# A minibinder for a C-GCAxxG-C-C family protein from Absicoccus

Target sequence: MKEPSEELIEQIAHDFTQEHMMCSQVTFAYAAKKLGYNVDTAKHMASIFGGGMMNGERCGALTGALMGLGLKYGHSGPEDKANEQTLQAKKKALEAAFMDQYHSLLCKDVIGANFGTPEGQKKIQEEQLTKNCPLLTARVCMLLDELL

Starting binder, 94 residues: GELSEEEKQEIRKESRKTEFDMVKSVLKEMVEEKVENGEAESPEEAKKQILENKEFRKELRKRTVARASEKYGFDEELKKEYRRNVTAQIFHFQ

A model of the two together, with the target as the first chain:
């Protein structure tokens, strides 16, 4: 797995803290930009998937990236079976690489607390548990470079 | 000499425990320097100057990585890993 540049990591860290972006918005917008789709639309669509859908569930960087895979390899009818196999293979590759690095697909496991509870939210703030999420998100963007 | 994979894993574990505080400590020192040198009128202004300026953020990373490398004994691989983590954390100090 190629590591992201410091410029990409820093830009994403800035996006999180200064532009109030969620990890899902960053990865989906990254995919949208690469593929020539409207970036603002991608940010809107991805607005609720951060913090593991605000419940500590699937990591928002992954859900944004999965929507990005859908932009290129998705289908809208039953006749596109070649795209379906490719999409499933790309999803599997993305998730396997993430599992190898982080050992869980869930936000709450990766950061050590659950956005979906007041106690989790307090712990996340007090212990700065999302401090490394910009690096995590940058790595998912690097995976999108390989998969798209 | 060269670090074993087991030694690297131990260094990762120990250095990660102090990573955020290391950034905070170096930032505090850079803030104090700017106030002492007359480059900023207050600590708040100094901190803003540092975090909003690409070259000062590079210096913050450089000093933080150097201090951690000396304390924990990083090889080049661990140094690069640590710098990426520090880079991710810089804007949490706004």

The target site had two sides. One ran from Glu3 along a helix bearing the acidic Glu6 and Glu10, together with Ile9, Ala13 and Thr17. The other stretched from Gln128 through Lys131 and Asn132 to Pro134 and Leu135. The binder met the site mainly with helix 4, supported by helices 1 and 3.

All structures and binding effects described here were computed, and none was measured. Each step mutated the incumbent, the best binder up to that point, and was compared with it.

## Helix 1 and the target's Lys131 flank

Step 1 changed phenylalanine 20 to tyrosine, arginine 84 to tyrosine and histidine 92 to glutamine. The variant ranked far worse and could not be placed reliably on the target. In the incumbent, Phe20 on helix 1 and His92 on helix 4 both lay against target Lys131. Arg84, also on helix 4, paired with target Glu3 and touched Ile9 and Leu135. Tyrosine cannot form that salt bridge, although any of the mutations could have contributed.

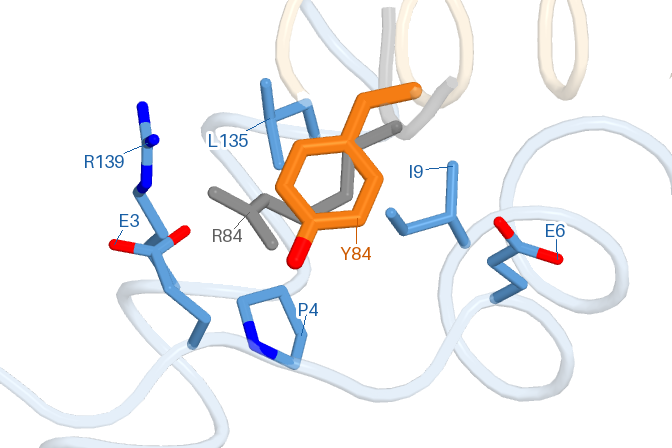
Arginine 84 to tyrosine, with the old side chain gray, the new one orange, and target residues including Glu3, Ile9 and Leu135 blue. The close-ups each come from a single predicted structure, whose polar contacts are dashed; some don't hold up in repeat predictions, and the text doesn't count them.

Step 2, glutamate 32 to lysine, left the ranking about unchanged. Neither side chain at this helix 1 position made lasting contact with the target, which probably explains why a charge reversal was tolerated. The incumbent stayed.

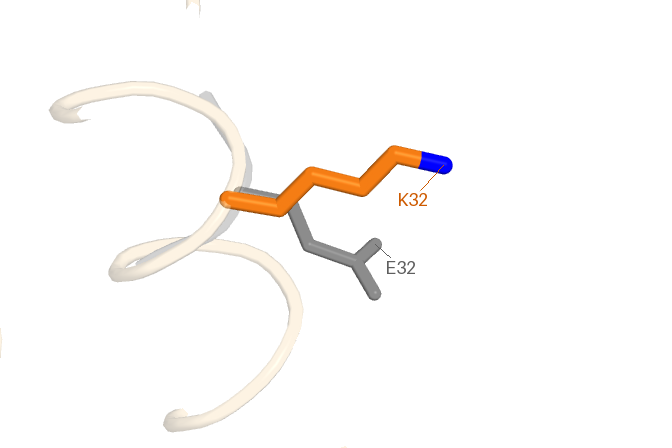
Glutamate 32 to lysine, with no target residue near enough to draw.

In step 3, glutamine 89 to glutamate was predicted to destabilize the complex greatly. From helix 4, Gln89 had rested against target Lys131 and hydrogen-bonded to Asn132. Glu89 gained a salt bridge to the lysine but gave up the hydrogen bond. Binder Phe20 also lost touch with target Lys131, and binder Phe91 with target Thr17. The new charge pair apparently could not make up for these losses.

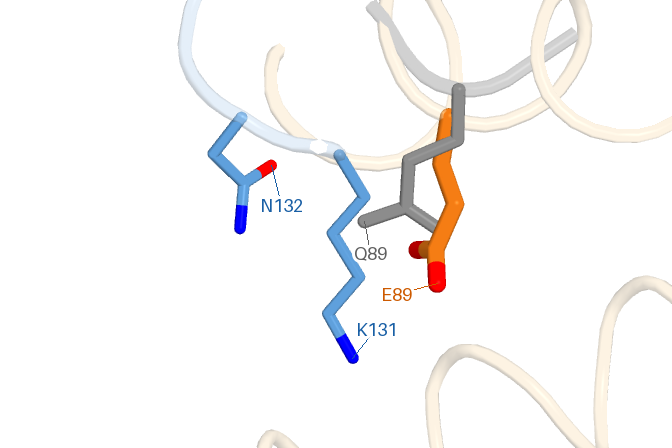
Glutamine 89 to glutamate beside target Lys131 and Asn132.

## Helix 4 and the target's acidic face

Step 4 combined arginine 61 to histidine, alanine 88 to aspartate and phenylalanine 91 to asparagine, and scored far below the incumbent. No dependable binding arrangement emerged. Arg61 had reached from helix 3 to form salt bridges with target Glu6 and Glu10. On helix 4, Ala88 had met target Pro134, while Phe91 covered Glu10, Ala13, His14 and Thr17. The mutations shortened a charged side chain and made nonpolar contact points polar, all plausible costs that could not be separated.

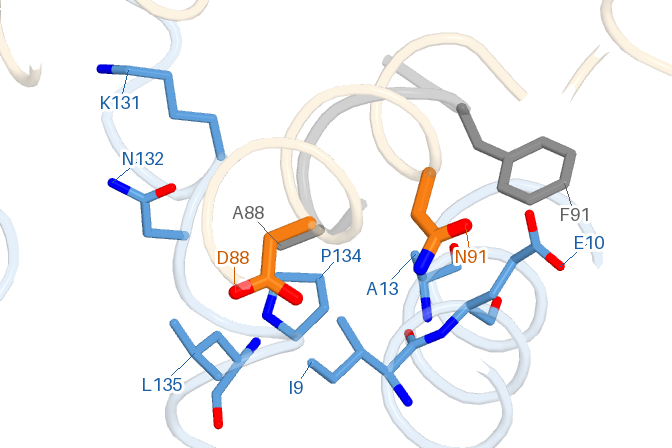
Phenylalanine 91 to asparagine and alanine 88 to aspartate, laid onto the incumbent's pose near target Glu10, Ala13 and Pro134.

Phenylalanine 20 to aspartate, arginine 84 to lysine and phenylalanine 91 to leucine made up step 5, which was far inferior by the score. Asp20 traded the ring's contacts with target Gln128 and Lys131 for a salt bridge to the lysine. Lys84 kept arginine's partners, but Leu91 reached only target Ala13 and His14. Binder His92 gained a hydrogen bond, involving the backbone, with target Gln128. The loss of aromatic surface may have outweighed the added polar contacts.

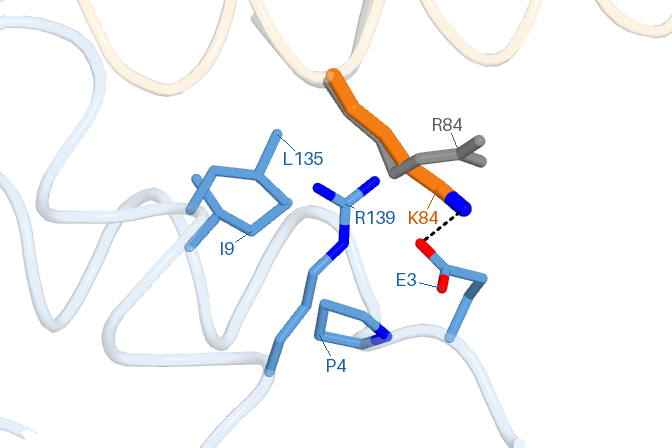
Arginine 84 to lysine near target Glu3, Ile9 and Leu135.

Step 6 took threonine 87 to asparagine, glutamine 89 to lysine and glutamine 94 to asparagine. It ranked far worse, with the binder's placement uncertain. Thr87 on helix 4 had fitted against target Glu6, Ile9 and Glu10, whereas the terminal Gln94 only grazed target Gln18. Lys89 would have brought a positive charge beside target Lys131, so repulsion was one possible cause, along with a poorer fit at position 87.

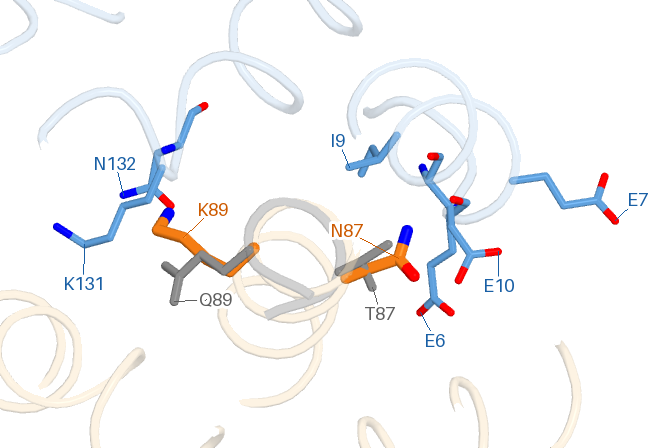
Glutamine 89 to lysine and threonine 87 to asparagine, overlaid on the incumbent's pose near target Ile9, Glu10, Lys131 and Asn132.

Glutamate 19 to glutamine, in step 7, was expected to hurt binding. Glu19 on helix 1 had only brushed target Asn132, and Gln19 made no consistent contact. So faint an interaction hardly explained the decline, though the negative charge may have been useful near target Lys131.

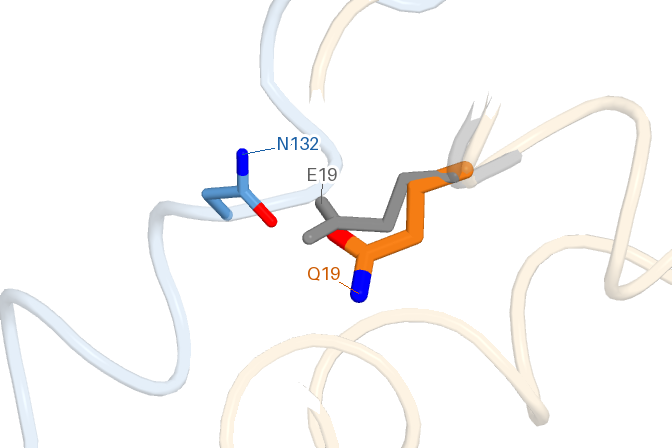
Glutamate 19 to glutamine near target Asn132.

Step 8 changed phenylalanine 20 to asparagine, arginine 84 to lysine and glutamine 94 to arginine. The result fell far below the incumbent in the ranking and gave no trustworthy model of the complex. Asn20 lacked the broad ring that had covered target Gln128 and Lys131, while Lys84 preserved the charge needed to pair with target Glu3. The ring was a reasonable suspect, but the other mutations were not cleared.

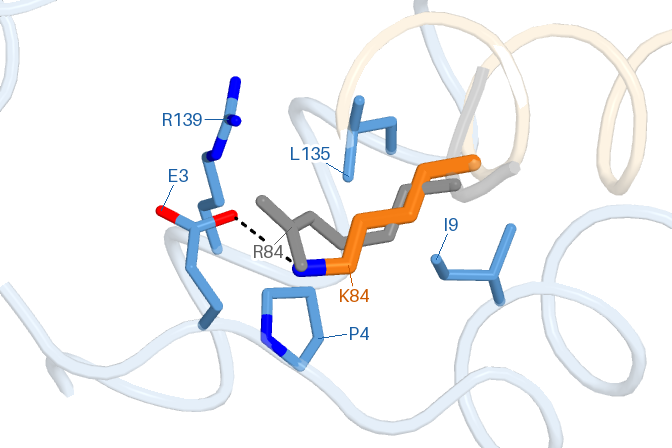
Arginine 84 to lysine among target Glu3, Pro4, Ile9, Leu135 and Arg139.

With arginine 61 to isoleucine, arginine 84 to lysine and alanine 88 to leucine, step 9 was far inferior by the score. Its position on the target was unresolved. Isoleucine could not reproduce Arg61's salt bridges to target Glu6 and Glu10, and leucine may have been too bulky for the space alanine occupied against target Pro134.

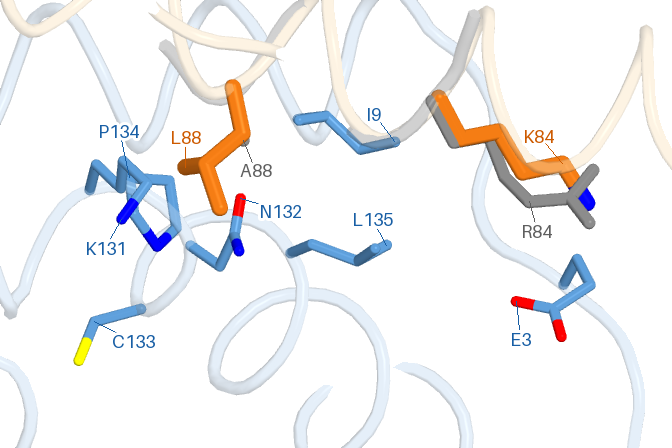
Arginine 84 to lysine and alanine 88 to leucine, set onto the incumbent's pose near target Glu3, Ile9, Pro134 and Leu135.

## Around the target's Lys131, Pro134 and Leu135

Step 10, glutamine 89 to leucine, ranked far worse. Leu89 still touched target Lys131 but could not hydrogen-bond to Asn132. Binder Glu19 gained a salt bridge to that lysine, while binder Phe20 lost contact with it. Glutamate at position 89 had also cost both the hydrogen bond and the Phe20 contact, suggesting that glutamine's neutral amide helped organize this flank.

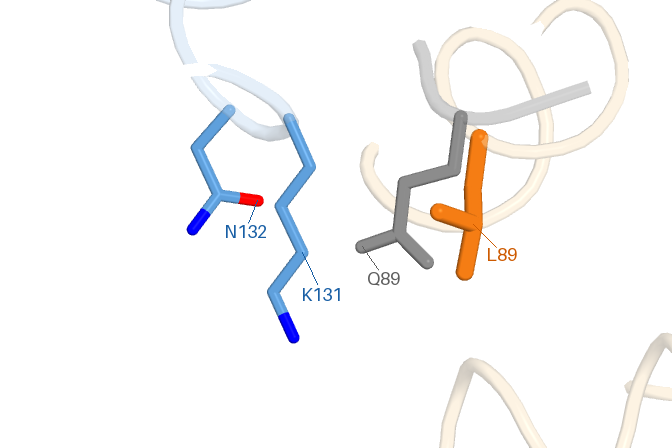
Glutamine 89 to leucine next to target Lys131 and Asn132.

Step 11 introduced phenylalanine 20 to tryptophan, valine 23 to glycine and histidine 92 to phenylalanine. The variant was superior by the score and became the incumbent, carrying all three mutations forward. Trp20 kept the contacts with target Gln128 and Lys131, and position 23 on helix 1 had no regular target partner before or after.

The clearest structural difference was at position 92. Histidine had touched only target Lys131, whereas phenylalanine also reached Phe16, Thr17, Thr130 and Pro134, spanning both sides of the site. A nonpolar ring suits such aromatic, methyl and methylene surfaces. This offered a plausible explanation, but no variant isolated its contribution.

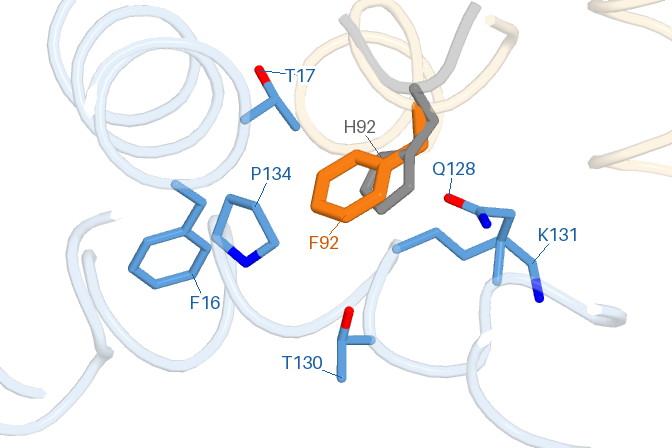
Histidine 92 to phenylalanine among target Phe16, Thr17, Thr130, Lys131 and Pro134.

In step 12, arginine 83 to lysine, arginine 84 to lysine and phenylalanine 91 to leucine together scored below the new incumbent. On helix 4, Lys83 added a salt bridge to target Glu6, which Arg83 merely touched in the incumbent's model. Lys84 and Leu91 retained their predecessors' partners. Elsewhere, binder Arg61 lost its bridge to target Glu6 and binder Ala88 its contact with target Leu135, hinting that these conservative mutations had subtly altered the fit.

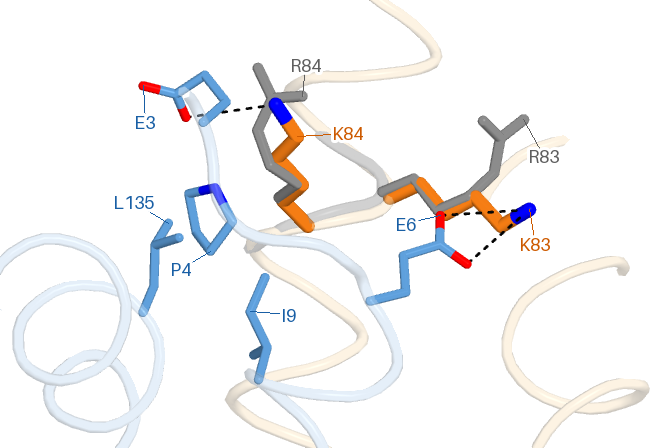
Arginines 83 and 84 to lysine, facing target Glu3, Glu6, Ile9 and Leu135.

Alanine 88 to glutamate, alone in step 13, was predicted to destabilize the complex severely. Ala88 had nestled against target Pro134 and Leu135. Glu88 kept those neighbors and added hydrogen bonds to target Asn132 and the backbone of Leu135. They probably did not repay the cost of crowding a carboxylate into a largely nonpolar spot. The earlier aspartate and leucine variants, though confounded by other mutations, also fitted a preference for a small side chain.

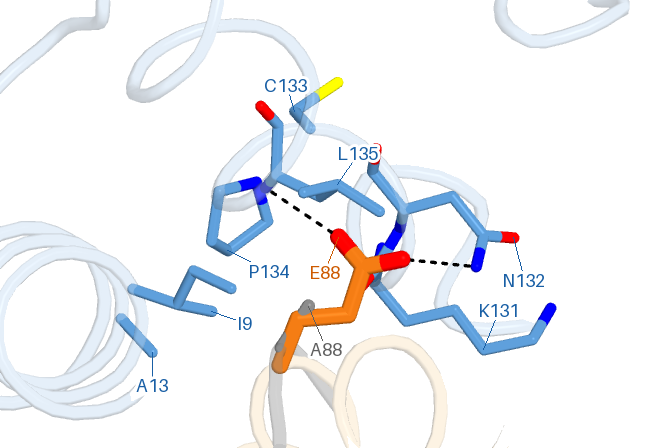
Alanine 88 to glutamate near target Asn132, Pro134 and Leu135.

## The target's first helix and the binder's supporting helices

Step 14 changed arginine 83 to tyrosine, threonine 87 to serine and phenylalanine 91 to histidine. It scored about level with the incumbent, which was retained. Tyr83 stayed against target Glu6 and hydrogen-bonded to it, while Ser87 only skimmed the surface threonine had covered. His91 hydrogen-bonded to target Glu10 and kept Ala13, but no longer met His14 or Thr17. Binder Ala88 lost contact with target Leu135. New hydrogen bonds to the acidic face may have balanced the looser packing.

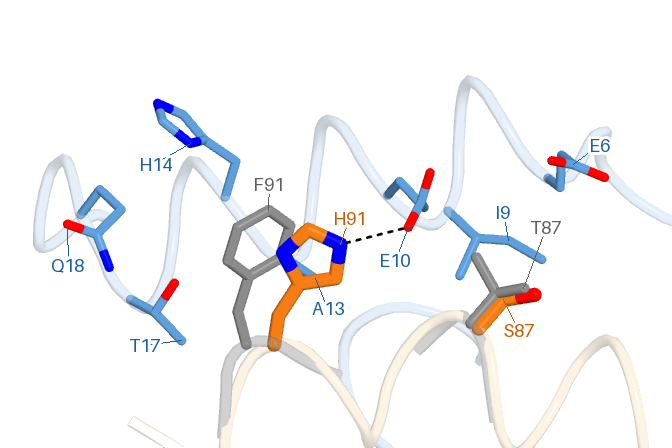
Phenylalanine 91 to histidine and threonine 87 to serine along target Glu6, Ile9, Glu10 and Ala13.

Arginine 16 to serine made no appreciable difference to the ranking in step 15 and was not kept. Neither residue engaged the target persistently from helix 1, consistent with a position outside the working interface.

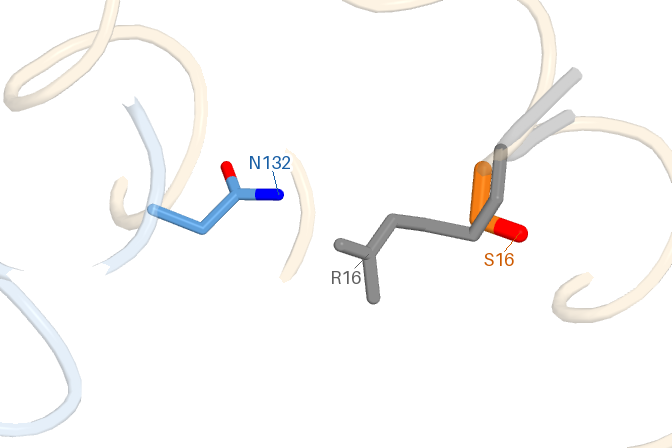
Arginine 16 to serine, with target Asn132 nearby.

In step 16, leucine 60 to phenylalanine was predicted to stabilize the complex, and the variant became the incumbent. Neither side chain at this helix 3 position had a stable target contact. Binder Ala88 even lost target Leu135, and binder Phe91 lost target Thr17, so the contacts did not explain the gain. Better packing within the binder was one possibility.

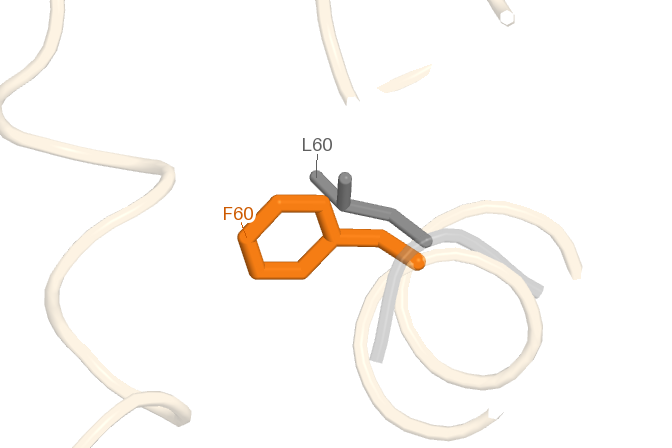
Leucine 60 to phenylalanine, with no target residue within drawing range.

Step 17, arginine 61 to lysine, ranked about equally, leaving arginine in place. Lys61 preserved the salt bridges to target Glu6 and Glu10. A long, positively charged side chain therefore seemed sufficient here.

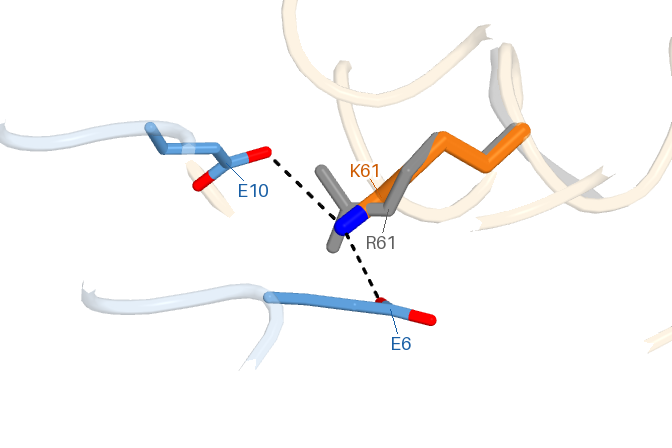
Arginine 61 to lysine opposite target Glu6 and Glu10.

Step 18 mutated the binder's glutamate 10 to arginine, lysine 62 to aspartate and phenylalanine 92 to histidine, and was expected to hurt binding greatly. Positions 10 and 62, on helices 1 and 3, had no sustained target contacts in either form. His92 still met target Thr17, Lys131 and Pro134 but lost Thr130, and binder Gln89 no longer rested on target Lys131. This agreed with a preference for phenylalanine at 92, although the charge reversals might have disturbed the binder itself.

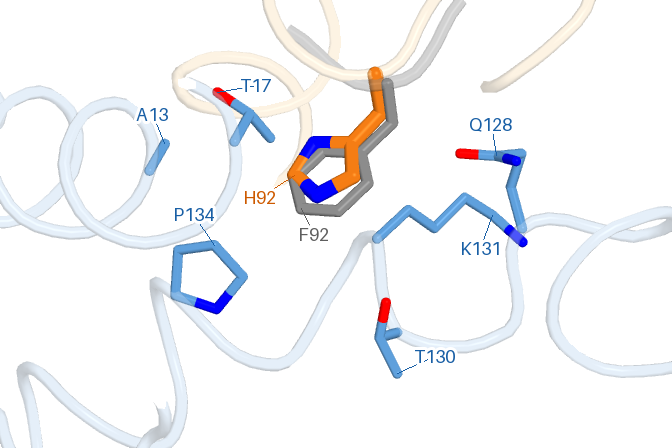
Phenylalanine 92 to histidine near target Thr17, Thr130, Lys131 and Pro134.

## The final complex and the site's preferences

The best design overall came from step 16 and differed from the start by Trp20, Gly23, Phe60 and Phe92. It ranked far better than the starting binder, and its interface was predicted with confidence.

Final binder: GELSEEEKQEIRKESRKTEWDMGKSVLKEMVEEKVENGEAESPEEAKKQILENKEFRKEFRKRTVARASEKYGFDEELKKEYRRNVTAQIFFFQ

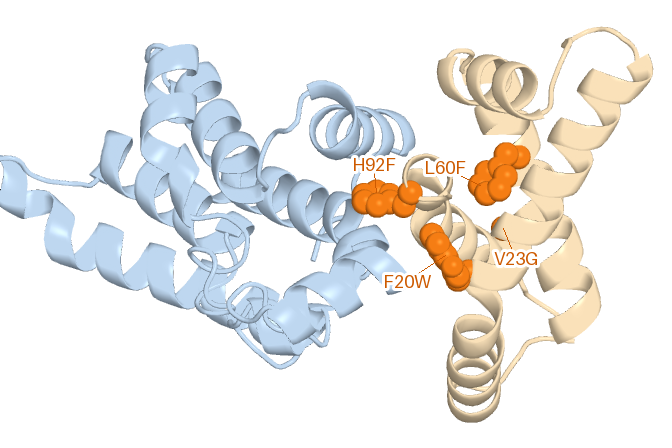
The whole final complex, with the target pale blue, the binder pale orange and side chains that differ from the start as orange spheres.

On the acidic side, the predictions favored positive binder residues: Arg57 opposite target Glu10, arginine or lysine at 61 opposite Glu6 and Glu10, and Arg84 opposite Glu3, with its chain against Ile9 and Leu135. Lysine at 84 appeared only in poorer variants, though never alone. Binder Arg83, Thr87 and Phe91 completed this face, and a joint change to tyrosine, serine and histidine was tolerated.

On the other side, the predictions favored a large nonpolar ring at binder position 20 against target Gln128 and Lys131, and phenylalanine at 92 between target Thr17, Thr130, Lys131 and Pro134. The evidence for both came from combined mutations. Single mutations supported a small alanine at 88 against target Pro134, glutamine at 89 to hydrogen-bond with target Asn132, and, away from direct contact, phenylalanine at 60.

The predictions argued against charge or bulk at binder position 88, replacing the amide at 89, neutralizing Glu19, and giving up aromatic packing for a salt bridge to target Lys131.